Biochemist: The target is ribosomal protein L15 (RP-L18e, RPL18) from Nitrososphaerota.

Target sequence: MTFNDYQIESIKRVARKTHAKVWTNIVKKLEHDHEINVGNLSRVTKTGDVIAVPGKVLGAGVIEHSITIGAVSFSETAKVKIKNAGGTVMLIEKLVETNPDGKGVKIFVG

Starting minibinder: DPETIMFGVSLALFEIDVFLDDIILNPKSSEEDKAFARRLKKIVARMFKLAFEEFKRAVAEEERRNQ

Structure prediction before any mutation:
């Protein structure tokens, strides 16, 4: 068992408890590996958006507006760029805990 | 139980890593403070690795007892 395998199972466990459509969809998306760059996120998000990525956020591209984002993991470059734009990063498990009904959460897979 | 404990540890260590990034990214931080924060980030990364290895041992022990 790798740490990534542990993370994915942990996310599925907490998401299933919510019974919310957003988190059920996250569980389905976790069946496959996903990666998305901050540049892609910049193009599909706006200031104040709350984002769930069922995968890894990578650092290519530019983001200049603030988002709140939970993901499985982040590259160091991605964390820096999101924070420099005034955003907030967290593990997706934390986002589930703070938004159990999934209201206002947008899912992006890349 | 080990899964619940490791869940909390993982969240806490990620938040410590983010706090250290805030120091590194703050233009008011001295270069000495940034360097210290970078060294602590390496310690946090080590803590993730060691905690996960210990978690795997705990899970394996539970599985042996339940067979």
């Amino acid at each position: 068992m790798t740490f990534n395998d542990y993370q994915i199972e942990s996310i599925k466990r907490v998401a299933r408890k919510t019974h919310a459509k957003v988190w059920t969809n996250i569980v389905k998306k976790l069946e496959h590996d996903h990666e998305i760059n901050v540049g892609n996120l910049s193009r599909v998000t706006k200031t104040g958006d709350v984002i769930a990525v069922p995968g890894k956020v990578l650092g290519a591209g530019v983001i200049e507006h603030s988002i709140t984002i939970g993901a499985v993991s982040f590259s160091e470059t991605a964390k820096v760029k999101i924070k420099n734009a005034g955003g907030t990063v967290m593990l997706i498990e934390k986002l589930v805990e703070t938004n159990p009904d999934g209201k206002g959460v947008k899912i992006f897979v890349g | 139980d080990p899964e619940t404990i490791m869940f909390g540890v993982s969240l806490a260590l990620f938040e410590i890593d983010v706090f250290l990034d805030d120091i590194i990214l703050n233009p008011k931080s001295s270069e000495e403070d940034k360097a210290f924060a970078r060294r602590l980030k390496k310690i946090v990364a080590r803590m993730f690795k060691l905690a996960f290895e210990e978690f795997k041992r705990a899970v394996a022990e539970e599985e042996r007892r339940n067979q």

Structural biologist: All the structures and outcomes here are computed predictions, not measurements.

Biochemist: If the binder carries Phe14→Tyr, does binding suffer?

Structural biologist: Yes, predicted binding suffers badly. In the parent, meaning the best design so far, Phe14 on helix 1 nestles against the target's Phe74, Lys79, Val89, Met90 and Leu91. The mutant has no reliable placement, perhaps because this largely greasy patch cannot accommodate an added hydroxyl.

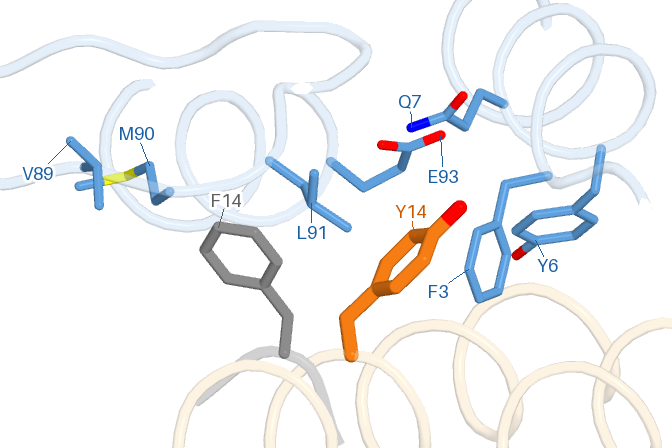
Phe14→Tyr, with the old side chain gray, the new one orange and target residues, including Val89, Met90 and Leu91, blue. The close-ups each come from a single predicted structure, whose polar contacts are dashed; the discussion ignores those that don't recur across predictions.

Biochemist: What's the verdict on Asp22→Asn?

Structural biologist: Detrimental, as modelled. Asp22 on helix 1 forms a salt bridge with the target's Lys83, whereas asparagine only grazes it. The two side chains are similar in shape, so the lost charge is the likely cause.

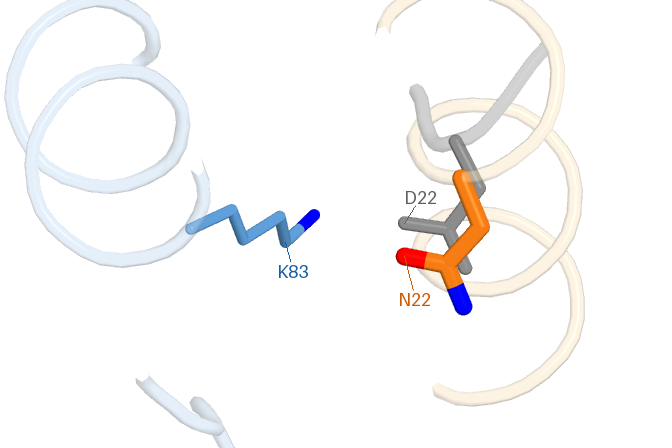
Asp22→Asn beside the target's Lys83.

Biochemist: Which way does binding move with Phe14→Met?

Structural biologist: Sharply downward in the prediction, with no dependable pose. Methionine is hydrophobic, but its thin, flexible chain probably cannot replace a flat ring against the target's Phe74 and the strand from Val89 to Leu91.

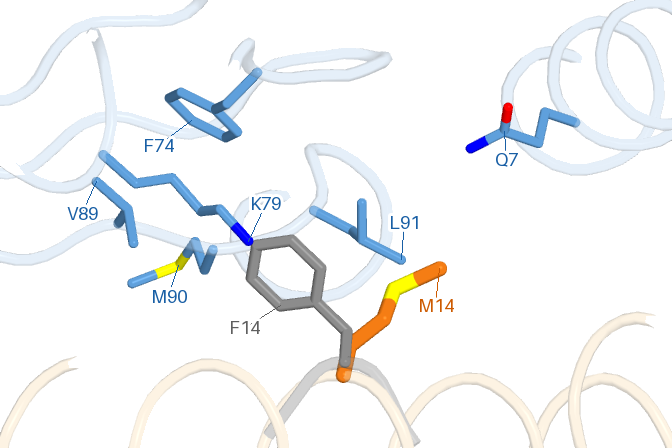
Phe14→Met laid onto the parent's pose, near the target's Phe74, Lys79, Val89, Met90 and Leu91.

Biochemist: Would Lys56→Met hurt binding?

Structural biologist: No, it is expected to hold steady. Lys56 on helix 2 hardly reaches the target's Met1, while methionine rests against it. Elsewhere, binder Glu3 gains a salt bridge to target Arg13, and binder Phe7 trades target Glu97 for Ser10. These shifts bring no net advantage, so the parent stays.

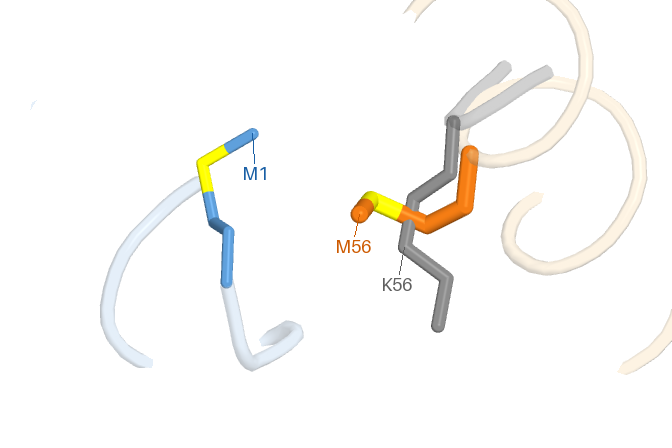
Lys56→Met beside the target's Met1.

Biochemist: Your verdict on Phe52→Gln?

Structural biologist: Highly detrimental to predicted binding. Phe52 on helix 2 lies against the target's Thr2, Phe3 and Tyr6, and the mutant cannot be placed with confidence. A polar amide is presumably a poor partner for those aromatic rings.

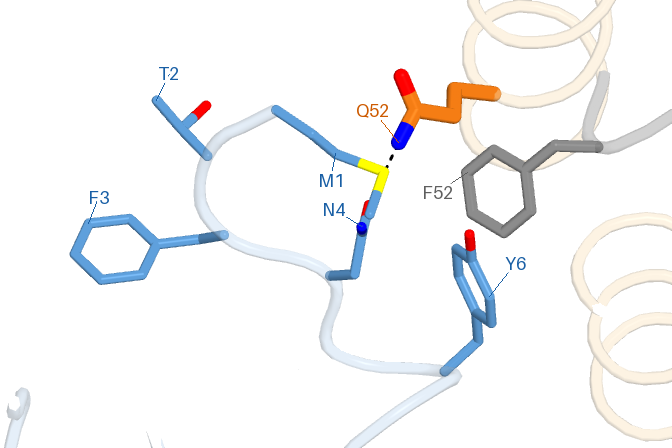
Phe52→Gln near the target's Thr2, Phe3 and Tyr6.

Biochemist: Does Asn66→Gln shift binding in either direction?

Structural biologist: No real shift is predicted. Position 66 sits at the far end of helix 2, where neither amide keeps any lasting contact with the target. The parent keeps asparagine.

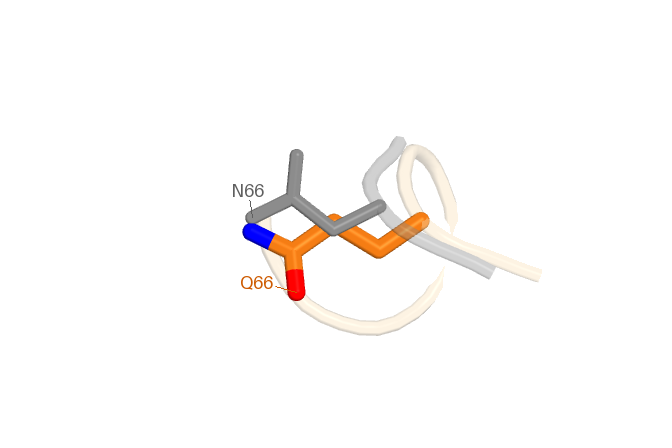
Asn66→Gln, with no target residue near enough to draw.

Biochemist: With Leu25→Tyr, would binding suffer?

Structural biologist: No, computed binding stays about level. Leu25 on helix 1 leans on the target's Lys83, and tyrosine leans on Val80 instead. Binder Leu11 and Val18 gain packing, but binder Glu15 loses its salt bridge to target Lys94. The changes may cancel out, and leucine stays.

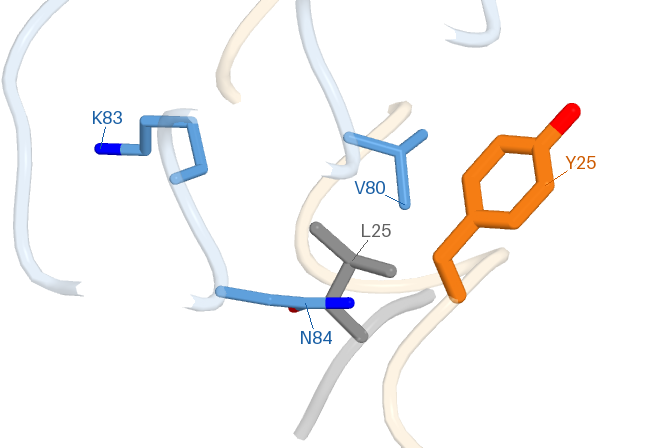
Leu25→Tyr near the target's Val80, Lys83 and Asn84.

Biochemist: How do you judge Phe52→Leu?

Structural biologist: Detrimental in the model, though less so than glutamine. The pose is again uncertain. Leucine may preserve some hydrophobic character beside the target's Phe3 and Tyr6 while lacking the broad face of a ring.

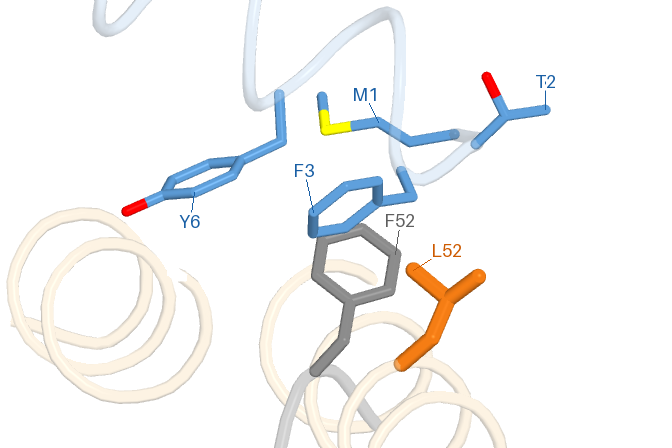
Phe52→Leu near the target's Met1, Thr2, Phe3 and Tyr6.

Biochemist: In which direction does Lys41→His take binding?

Structural biologist: Downward, by prediction. Lys41 on helix 2 makes a salt bridge with the target's Glu76, despite lying near the target's positive Lys79. Histidine, shorter and mostly uncharged, scarcely meets Glu76, which may account for the decline.

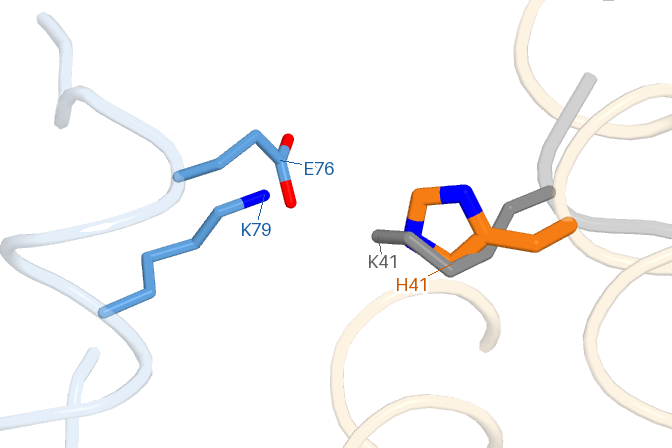
Lys41→His beside the target's Glu76 and Lys79.

Biochemist: Would binding be any worse with Phe52→Tyr?

Structural biologist: Yes, it is predicted to be much worse. The ring survives, yet its fit against the target's Thr2, Phe3 and Tyr6 gives way to an unreliable pose. Taken with glutamine and leucine, this suggests a site that prefers a nonpolar ring and tolerates polar groups especially poorly.

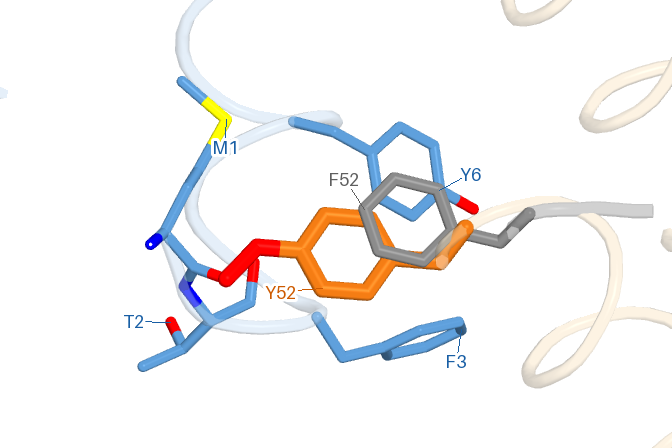
Phe52→Tyr near the target's Met1, Thr2, Phe3 and Tyr6.

Biochemist: And the verdict on Leu11→Arg?

Structural biologist: Strongly detrimental, as computed. Leu11 on helix 1 sits against the target's Leu91, and the mutant finds no convincing position. A long, positive side chain may be unwelcome so near the target's Lys94.

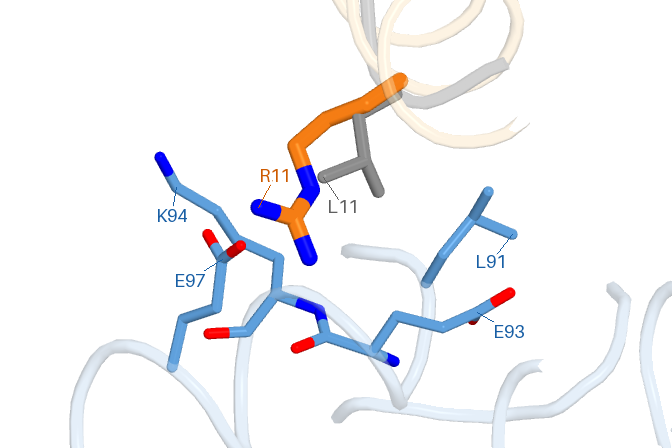
Leu11→Arg laid onto the parent's pose, near the target's Leu91, Glu93, Lys94 and Glu97.

Biochemist: For Glu3→Tyr, which way does binding go?

Structural biologist: Upward: predicted binding improves. Glu3, early in helix 1, only brushes the target's Tyr6 and Arg13, whereas tyrosine settles against Tyr6, Glu9 and Arg13. Target Tyr6 also gains hydrogen bonds from the binder's Met6 backbone and Ser10. The ring probably helps by covering more of this target helix, since even charged side chains offer carbon stems to pack against. This mutant becomes the parent.

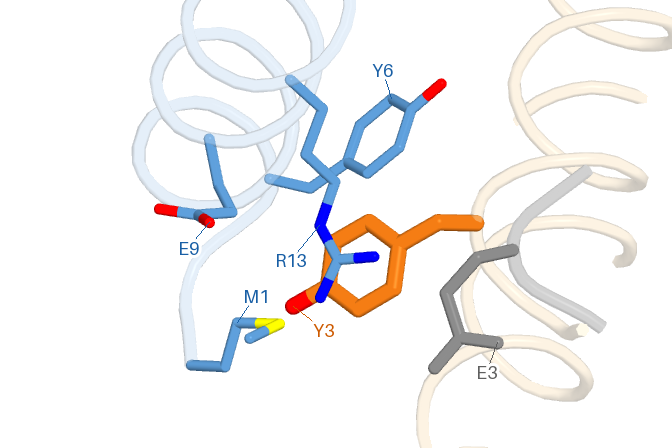
Glu3→Tyr near the target's Tyr6, Glu9 and Arg13.

Biochemist: If that parent takes Lys41→Tyr, does binding suffer?

Structural biologist: Yes, severely, according to the model. The salt bridge to target Glu76 becomes a hydrogen bond. Elsewhere, despite some new contacts, binder Glu15 loses its salt bridge to target Lys94, and the binder's Met6 backbone loses its bond to target Tyr6. Both histidine and tyrosine give up lysine's charge, and the bulkier tyrosine may also disturb the wider fit.

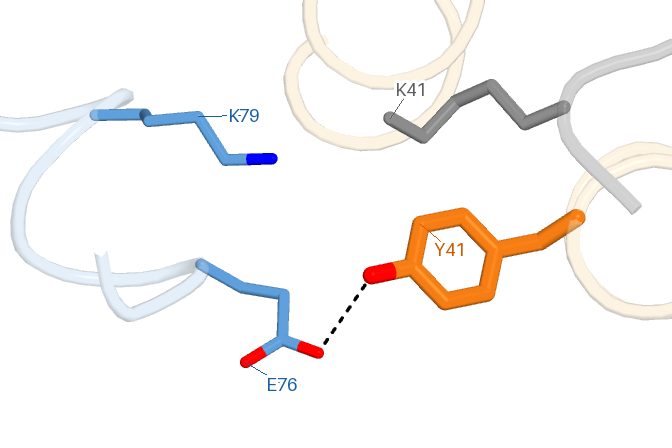
Lys41→Tyr beside the target's Glu76 and Lys79.

Biochemist: What's your call on Phe55→Val?

Structural biologist: Very detrimental to modelled binding. Phe55 on helix 2 spans the target's Met1 and Tyr6, but valine reaches only Tyr6. The backbones of binder Met6 and Phe7 also lose their hydrogen bonds to that tyrosine, and new packing elsewhere fails to compensate. The large ring may help seat target Tyr6 against helix 1.

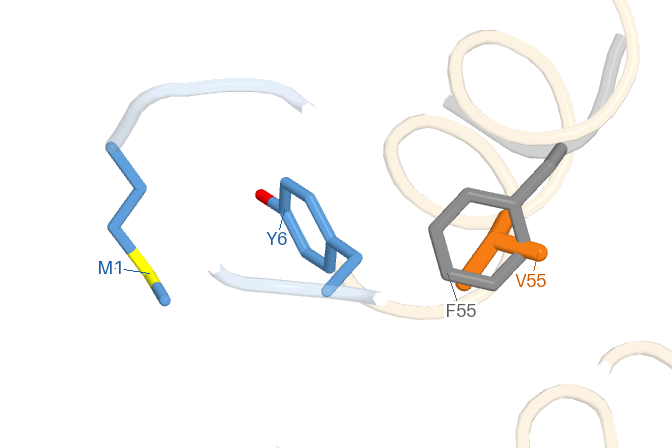
Phe55→Val beside the target's Met1 and Tyr6.

Biochemist: Where does the binder's Ser10→Pro send binding?

Structural biologist: Steeply downward, in the prediction. This helix 1 serine hydrogen-bonds to target Tyr6. Proline contacts target Phe3 instead, and the backbone bonds from binder Met6 and Phe7 to target Tyr6 disappear. Lacking an amide hydrogen, proline probably distorts this stretch of helix.

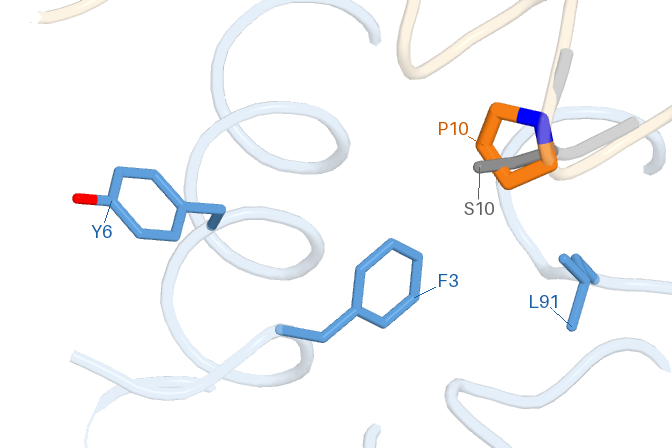
Ser10→Pro near the target's Phe3, Tyr6 and Leu91.

Biochemist: Would Leu11→Gln cost any binding?

Structural biologist: No, binding is actually predicted to improve. Leucine's contact with target Leu91 is replaced by glutamine lying against Lys94. Binder Asp1 gains a salt bridge to target Arg13, and binder Phe7 and Ser10 find new packing, although binder Met6 and Ser10 lose their hydrogen bonds to target Tyr6. A neutral, polar side chain may suit this charged edge where arginine does not. The mutation is carried forward.

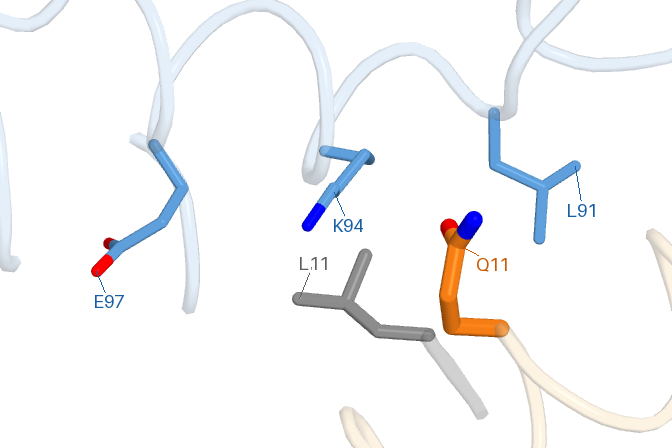
Leu11→Gln near the target's Leu91, Lys94 and Glu97.

Biochemist: What's the verdict on Phe7→Ile?

Structural biologist: Beneficial, as modelled. This helix 1 position keeps its backbone hydrogen bond to target Tyr6 and its contacts with target Glu93, Lys94 and Glu97, and now presses against Tyr6 too. Binder Gln11 also reaches target Met90 and hydrogen-bonds to the Leu91 backbone. The smaller, branched side chain may let the helix sit better, outweighing the loss of binder Lys41's salt bridge and binder Phe48's contact with target Phe3. This is the new parent.

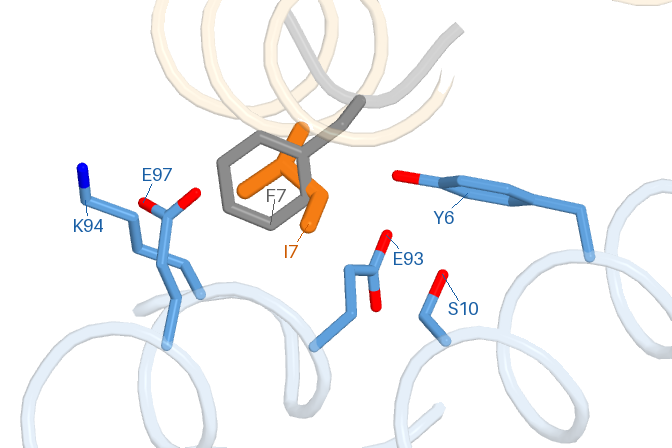
Phe7→Ile near the target's Tyr6, Glu93, Lys94 and Glu97.

Biochemist: Which direction does binding take with Gln11→Arg?

Structural biologist: Far downward, as computed. Arginine gains a salt bridge to target Glu97 but gives up glutamine's contact with Met90 and its bond to the Leu91 backbone. It still lies against target Lys94, now putting like charges together. That repulsion could explain why arginine fares badly here in both backgrounds. The parent keeps glutamine.

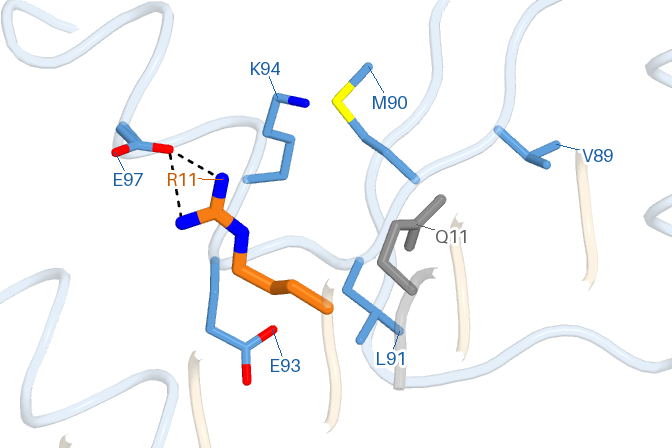
Gln11→Arg near the target's Met90, Leu91, Lys94 and Glu97.

Biochemist: Which design comes out best overall?

Structural biologist: The one combining Glu3→Tyr, Leu11→Gln and Phe7→Ile. Its predicted binding is far better than the starting design's, and its interface is modelled with confidence.

Final sequence: DPYTIMIGVSQALFEIDVFLDDIILNPKSSEEDKAFARRLKKIVARMFKLAFEEFKRAVAEEERRNQ

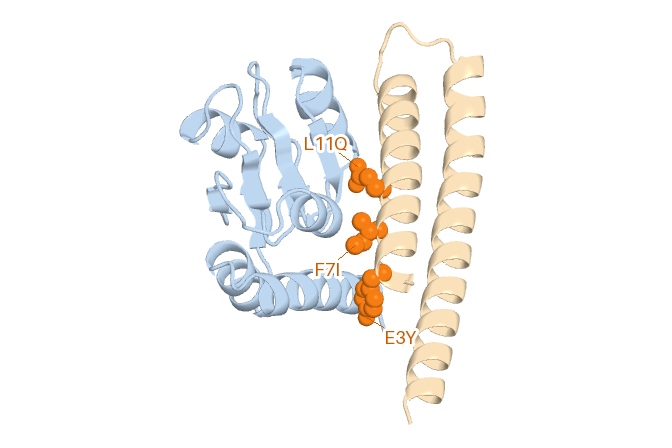
The whole final complex, with the target pale blue, the binder pale orange and side chains that differ from the start as orange spheres.

Biochemist: So what does this target want from a binder?

Structural biologist: The predictions favor nonpolar aromatic rings on two patches. Binder Phe14 covers the target's Phe74, Lys79 and the strand from Val89 to Leu91, while binder Phe52 and Phe55 cover the target's N-terminal region around Met1 and Tyr6. Helix 1 helps surround that tyrosine, doing best with an aromatic tyrosine at position 3 and a compact, hydrophobic isoleucine at 7. At 11, neutral glutamine is favored, with an amide that can bond to the target's strand.

They also favor keeping the binder's Asp22 and Lys41, although neither retains its salt bridge in the final model, so those pairings seem less central than the rings. Positions 25, 56 and 66 tolerate the mutations tried without benefiting.

The changes to avoid, by these predictions, are smaller replacements for the rings at 14, 52 and 55, a hydroxyl on the ring at 14 or 52, proline at 10, and arginine at 11 beside the target's Lys94.